# A nanobody's CDR3 loop against a DUF2188 protein

The starting design is a nanobody that lays its CDR3 loop across a DUF2188 domain-containing protein from Alphaproteobacteria. All structures and binding effects here are computed, not measured.

Target sequence: MDGSPTKSRYYVVYDDGAWMIQCDGENSEPYMYRNDAFRDAVALAHLDGRNGRLADVIVQSEDDLFRPGWDSTRDSYPPPLVPEH

Starting nanobody: QVQLVESGGGLVQAGGSLRLSCAASGRTSSTSAMGWFRQAPGKEREIVGAISLSDGSTYYADSVRGRVTISRDYAQNTVYLQMNSLKPEDTAVYYCAALREVLGRILTEAGSPAYWGQGTQVTVSS

Predicted starting complex, target first:
Amino acid sequence: MDGSPTKSRYYVVYDDGAWMIQCDGENSEPYMYRNDAFRDAVALAHLDGRNGRLADVIVQSEDDLFRPGWDSTRDSYPPPLVPEH
Amino acid sequence: QVQLVESGGGLVQAGGSLRLSCAASGRTSSTSAMGWFRQAPGKEREIVGAISLSDGSTYYADSVRGRVTISRDYAQNTVYLQMNSLKPEDTAVYYCAALREVLGRILTEAGSPAYWGQGTQVTVSS
Repeated sequence: MDGSPTKSRYYVVYDDGAWMIQCDGENSEPYMYRNDAFRDAVALAHLDGRNGRLADVIVQSEDDLFRPGWDSTRDSYPPPLVPEH
Repeated sequence: QVQLVESGGGLVQAGGSLRLSCAASGRTSSTSAMGWFRQAPGKEREIVGAISLSDGSTYYADSVRGRVTISRDYAQNTVYLQMNSLKPEDTAVYYCAALREVLGRILTEAGSPAYWGQGTQVTVSS
């Protein structure tokens, strides 16, 4: 621990045909679309931020690499809408 | 589509009590919790409290903690908000909302609900 509050990390991952949110070894229900999982992960991270806990969301990209998607210290809530269909 | 109908609002004296009801009907495939928000004139809509439809756990905002209770009637698909020790600052339009529960937590941000009721006015006179 780097002397900061514990940071919650929410991973938006694709596995076995569905998107899900992973945090601390637990998986959410499956989502059909990445953006739906992303919005819910950001909502969870934002609630942690309002409770004084650092939080971020890490998203699996189309190339299977994981990239930062949202951070409670830098980004606004709600995140910008992204077209999906 | 989900329809949410609030009832029970009205005028009440400070220190009094009021019970709001929210009847839900229609398809609720993405809904795993229900909650109450309120909006006072000139303020943003804020969470009052919520209840998980899966396990009955509750959440209450600090501004109302100890003064409100949320309960549900499983048979009638109805959620109640019992408000006690009402104060003039509780004056607002109260909205029922269908909420999501993810990783065991109810998403209580005002931007999260997919469905809202039309609102019921609560006015607390001093």

Numbering runs sequentially along each chain, without an antibody scheme. The binder's Val102 and Leu107 rest on the target helix carrying Asp40 and Leu44, while its Leu103 sits among target Tyr10, Ile21, Leu44 and the Glu26–Ser28 loop.

Around them, binder Arg100 forms salt bridges with target Glu29 and Asp40, Arg105 with target Asp48, and Glu109 with target Arg50. Binder Ser112 hydrogen-bonds to target Tyr77.

Each step makes replacements in the parent sequence, the best binder so far, and is compared with it.

## Along the target helix

Step 1, Leu107→Phe/Ser112→Ile, gives much lower predicted affinity. Phe107 keeps leucine's helix contacts and adds target Leu47, but isoleucine has no hydroxyl to bond with target Tyr77. Binder Glu109 also loses its packing against target His46 and Tyr77, so the added bulk may displace this stretch.

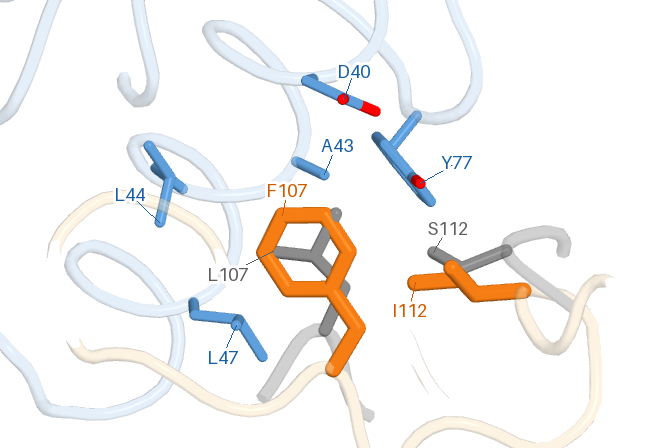
Leu107→Phe/Ser112→Ile near target Leu44, Leu47 and Tyr77, with old side chains gray, new ones orange and target residues blue. Only one of the repeated predictions is pictured each time, with dashes for its possible hydrogen bonds; the text counts only contacts that most of the models share.

With Val102→Met/Glu109→Trp in step 2, predicted affinity is far lower. Glu109 had bonded to target His46 and Arg50, and a bulky, neutral indole cannot supply its charge. No reliable bound structure emerges, leaving methionine's share of the loss unknown.

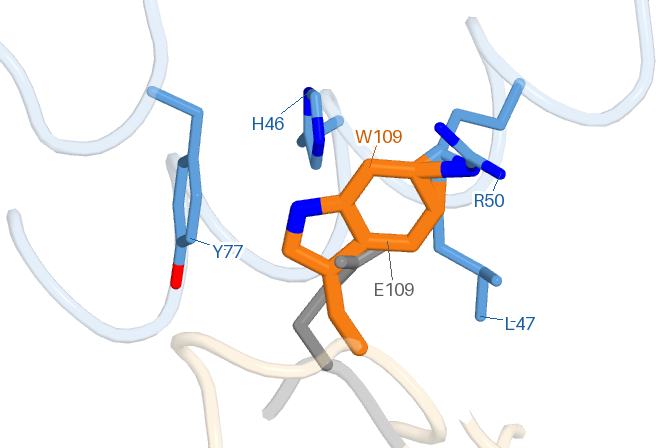
Glu109→Trp beside target His46, Leu47, Arg50 and Tyr77.

Step 3 combines Leu103→Tyr/Arg105→Met/Thr108→Trp/Glu109→Ile, and predicted affinity is again much lower. The complex cannot be modelled with confidence. Removing the charged partners of target Asp48 and Arg50 is a plausible cause, though no replacement is isolated.

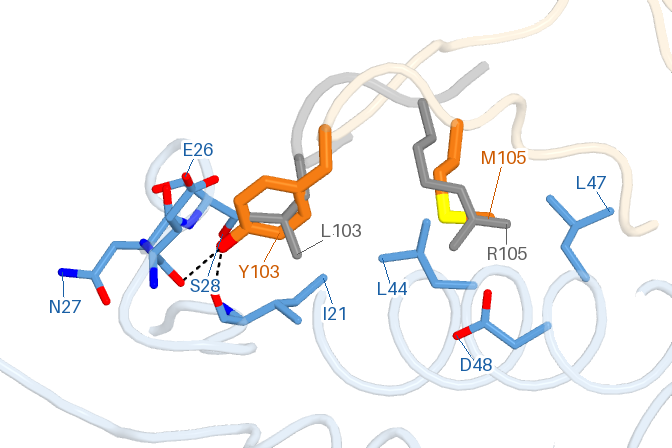
Leu103→Tyr/Arg105→Met near target Ile21, Leu44 and Asp48.

## The pocket by target Tyr10 and Ile21

Leu103→Tyr/Leu107→Met, step 4, sharply lowers predicted affinity. Both leucines had made hydrophobic contacts, and the new arrangement is uncertain. Tyrosine's hydroxyl may be costly to bury, or flexible methionine may fit the helix poorly.

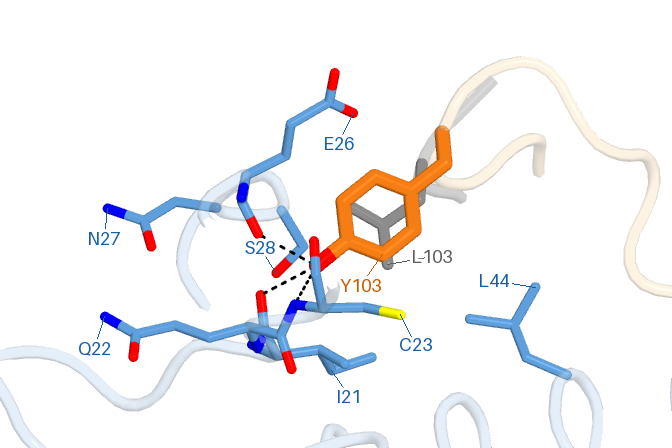
Leu103→Tyr among target Ile21, Cys23, Asn27 and Leu44.

In step 5, Leu103→Phe/Ser112→Ala gives higher predicted affinity and becomes the parent sequence. Phe103 keeps all of leucine's neighbors and reaches target Cys23, suggesting that a nonpolar ring fills the pocket well. Ala112 lacks serine's hydroxyl, yet backbone hydrogen bonds link it to target Arg39 and Tyr77, and binder Gly111 gains one to Tyr77. Either replacement could contribute.

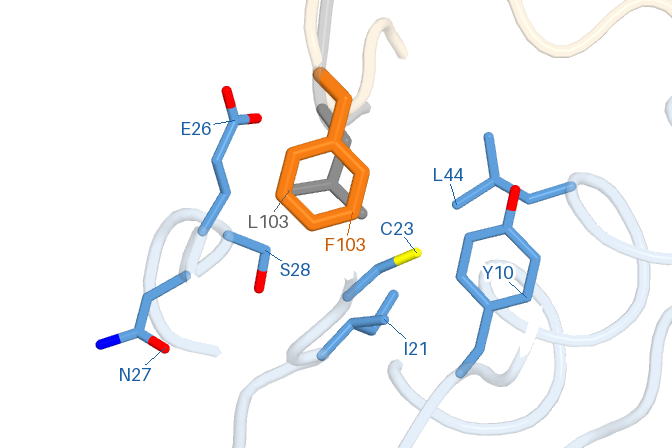
Leu103→Phe among target Tyr10, Ile21, Cys23 and Leu44.

Step 6 tries Val102→Ile/Phe103→Leu/Glu109→Asp/Ala112→Ser, and predicted affinity is lower. Position 102 loses target Asp40, and position 103 loses target Cys23 and Leu44. The shorter Asp109 bonds to target Tyr77 instead of His46 and Arg50, and the recently gained backbone bonds disappear.

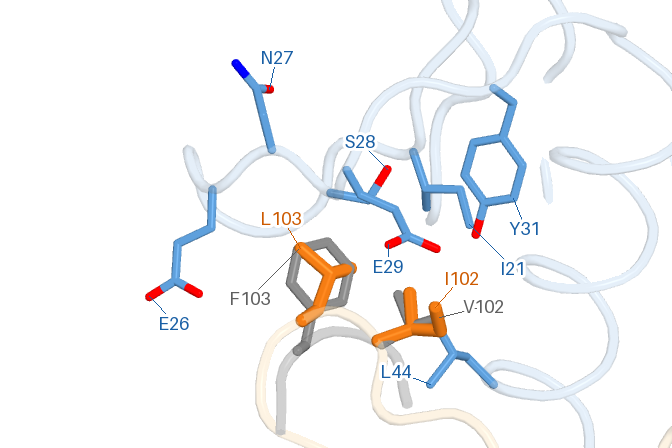
Val102→Ile/Phe103→Leu near target Ile21, Tyr31 and Leu44.

Phe103→Met/Arg105→Asn also lowers predicted affinity in step 7. Met103 no longer touches target Tyr10 or Leu44. Short, neutral Asn105 keeps neither arginine's salt bridge to target Asp48 nor its hydrogen bond to Tyr10.

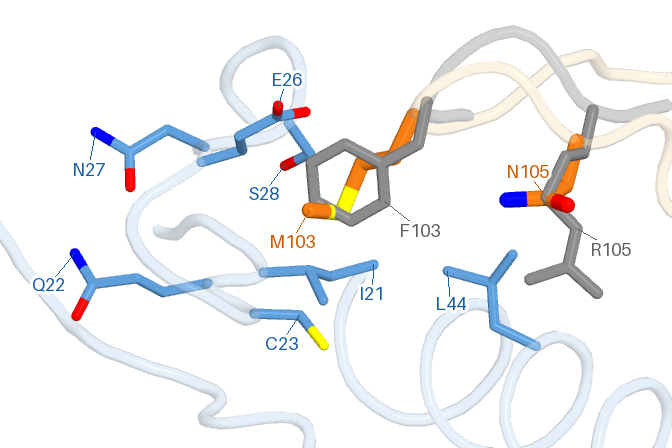
Phe103→Met/Arg105→Asn near target Ile21, Cys23 and Leu44.

## The charged flank and its neighbors

For step 8, Arg105→Asn/Glu109→Leu, predicted affinity is far lower. Neither new side chain can form a salt bridge, and the binder finds no dependable placement. The pairings with target Asp48 and Arg50 may help hold CDR3 in register.

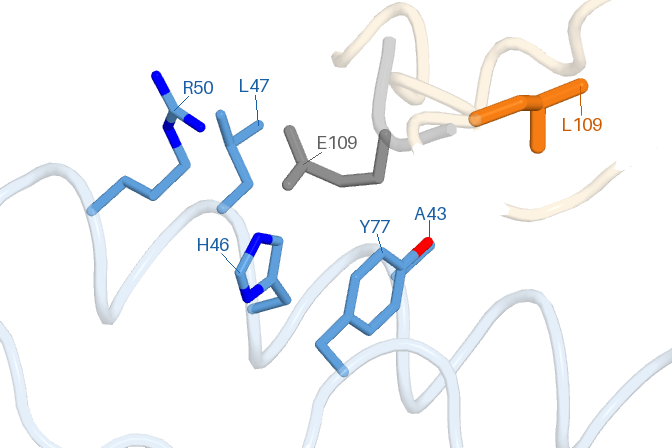
Glu109→Leu beside target His46, Leu47 and Arg50.

Step 9, Val102→Ile/Phe103→Asn/Arg105→Met/Ala114→Ile, yields much lower predicted affinity. With no trustworthy structure, the likely reasons come from chemistry: a small amide replaces the pocket's hydrophobic ring, and target Asp48 again loses its partner.

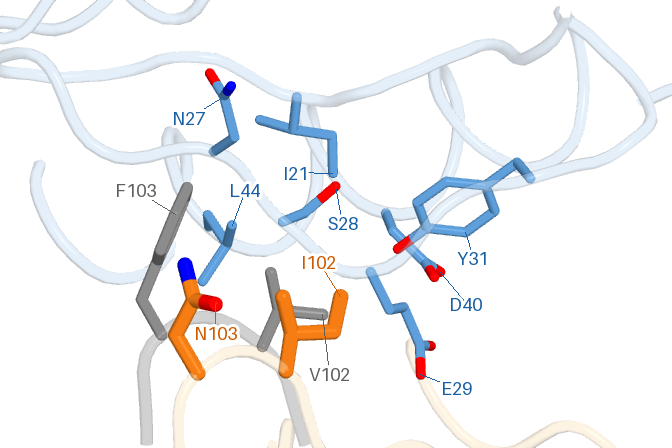
Val102→Ile/Phe103→Asn near target Ile21, Asp40 and Leu44.

## The edge at target Tyr77 and Pro78

Ala110→Glu/Gly111→Tyr in step 10 leaves predicted affinity about unchanged and is not kept. Glu110, like alanine, only grazes target Tyr77. Tyr111 lies against target Tyr77 and Pro78, but the backbone bonds from binder positions 111 and 112 to Tyr77 vanish, perhaps an even trade.

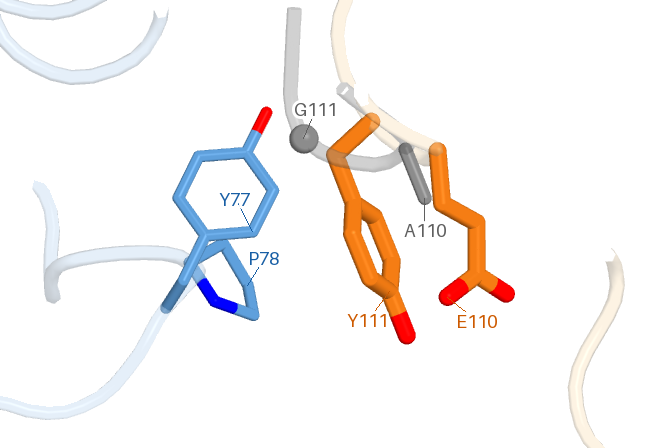
Ala110→Glu/Gly111→Tyr beside target Tyr77 and Pro78.

Step 11, Glu109→Asp/Ala112→Ser, makes little difference to predicted affinity, so the parent sequence stands. Here aspartate still reaches target His46 and Arg50, and serine bonds to target Tyr77. Step 6 differs only by Val102→Ile/Phe103→Leu, which implicates that pair in the earlier decline.

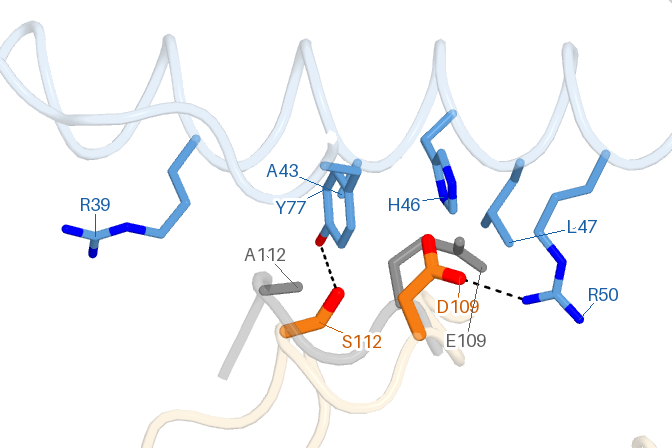
Glu109→Asp/Ala112→Ser near target His46, Arg50 and Tyr77.

With Phe103→Leu/Glu109→Asp/Ala110→Glu/Gly111→Tyr in step 12, predicted affinity is higher, and all four are carried forward. Asp109 hydrogen-bonds to target Tyr77, while Tyr111 covers target Tyr77 and Pro78, ring surfaces that suit an aromatic side chain. Yet Leu103 gives up target Cys23 and Leu44, the bridge to target Arg50 is lost, and Glu110 has no stable partner. The contacts do not fully explain the gain, which seems to depend on the combination.

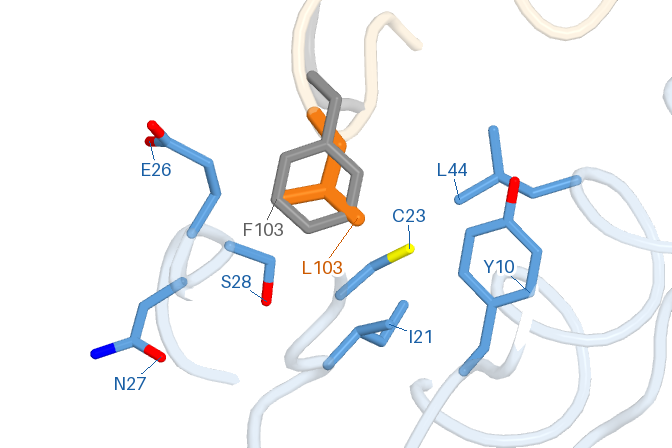
Phe103→Leu among target Tyr10, Ile21, Cys23 and Leu44.

## Across the pocket, helix and edge

Step 13 introduces Leu103→Gln/Tyr111→Phe, and predicted affinity is much lower. Phe111 preserves tyrosine's contacts, so suspicion falls on Gln103. It bonds to the backbone of target Glu26 but abandons Tyr10 and Ile21, apparently a poor exchange for hydrophobic burial.

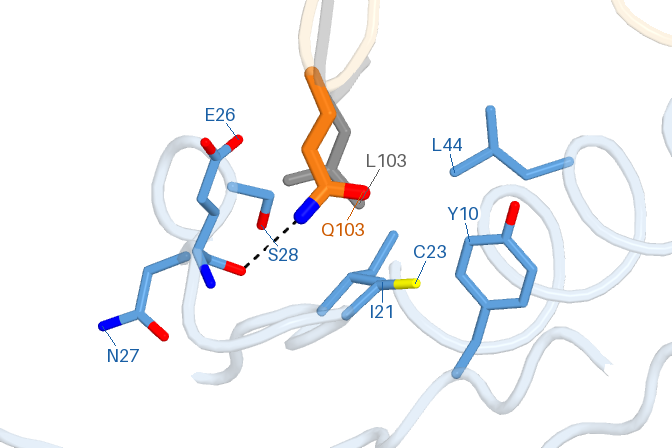
Leu103→Gln among target Tyr10, Ile21, Glu26 and Ser28.

After Tyr111→Gly/Ala112→Glu/Pro113→Ala/Ala114→Leu in step 14, predicted affinity stays roughly level, and the parent sequence is retained. The ring's contacts disappear and Glu112 approaches the like-charged target Asp40. In possible compensation, Glu112 bonds to target Tyr77 and binder Asp109 pairs with target Arg50. Positions 113 and 114 make no lasting contact.

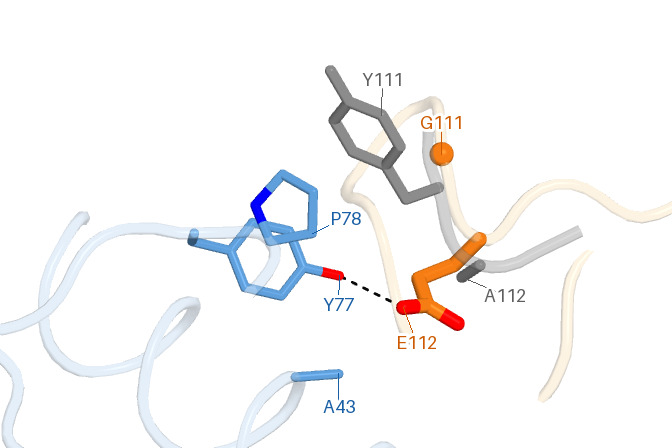
Tyr111→Gly/Ala112→Glu near target Ala43, Tyr77 and Pro78.

Arg105→Leu/Tyr111→Val, step 15, brings far lower predicted affinity. Valine still meets target Tyr77 and Pro78, whereas Leu105 keeps only target Leu44 and forfeits the bonds to Tyr10 and Asp48. Losing arginine's charged tip is the likelier cause.

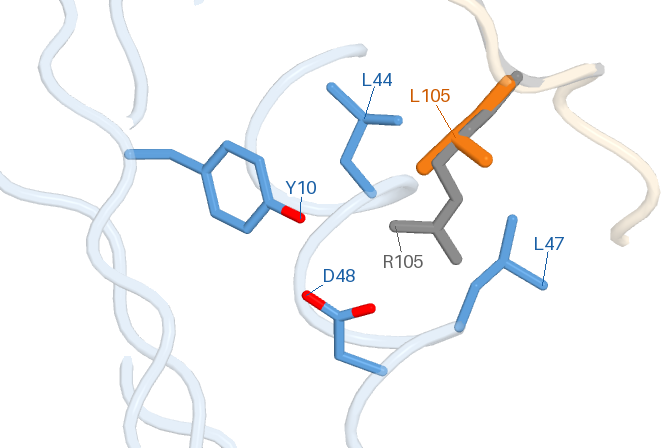
Arg105→Leu beside target Tyr10, Leu44 and Asp48.

In step 16, Val102→Tyr/Asp109→Tyr greatly lowers predicted affinity. No convincing bound arrangement results. Large rings may not fit where valine met target Asp40 and Leu44 and aspartate met target Tyr77, echoing step 2.

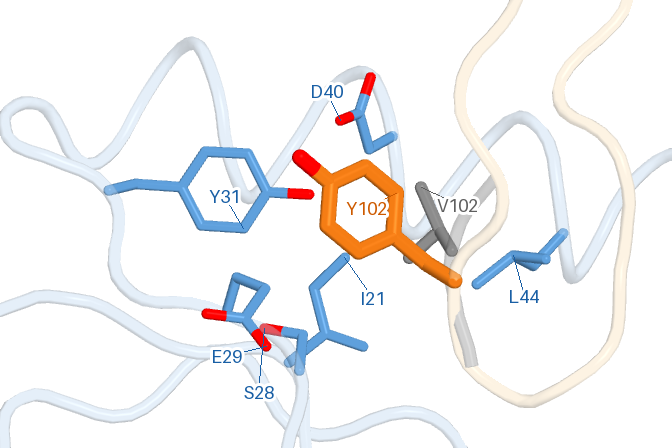
Val102→Tyr near target Tyr31, Asp40 and Leu44.

Step 17, Ser54→Arg/Ala112→Ser, gives higher predicted affinity and is kept. Position 54, in CDR2, has no consistent target contact before or after, and Ser112 merely brushes target Ala43 and Tyr77. The contacts leave this gain unexplained.

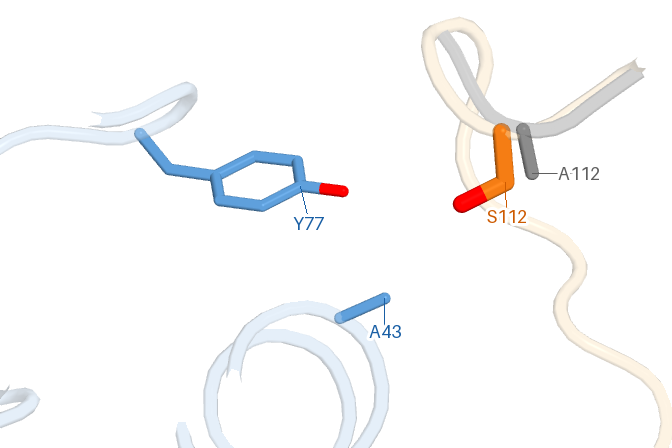
Ala112→Ser beside target Ala43 and Tyr77.

## The whole interface

Step 17 supplies the best design overall: QVQLVESGGGLVQAGGSLRLSCAASGRTSSTSAMGWFRQAPGKEREIVGAISLRDGSTYYADSVRGRVTISRDYAQNTVYLQMNSLKPEDTAVYYCAALREVLGRILTDEYSPAYWGQGTQVTVSS

It differs from the start by Ser54→Arg/Glu109→Asp/Ala110→Glu/Gly111→Tyr, with far higher predicted affinity and a confidently modelled interface. Binder Glu110 now provides the salt bridge to target Arg50.

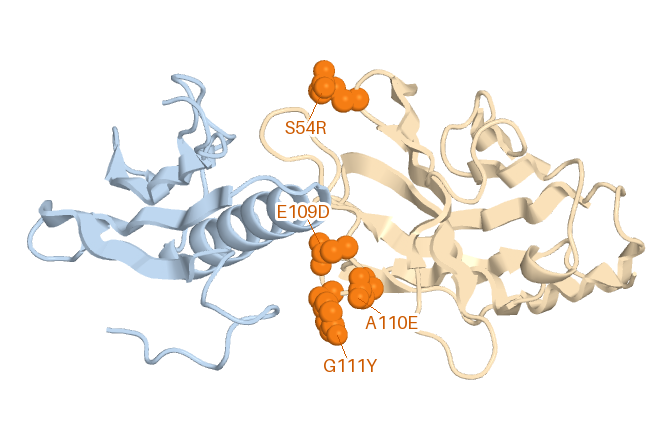
The final complex, with the target pale blue, the binder pale orange and side chains that differ from the start as orange spheres.

The predictions favor a hydrophobic center flanked by complementary charges. On the binder, that means compact Val102 and Leu107 against the helix, and leucine or phenylalanine at 103, depending on context. Arg100 pairs with target Asp40, and Arg105 with target Asp48 and Tyr10; every variant lacking Arg105 has lower predicted affinity. At the edge, they favor an acidic residue at 109, with it or Glu110 reaching target Arg50. Tyr111 suits target Tyr77 and Pro78, although other contacts can apparently substitute.

The predictions disfavor polar side chains at 103, neutral ones at 105, hydrophobic ones at 109, and extra bulk at 102 or 107. Because the replacements come in groups, each preference remains an inference.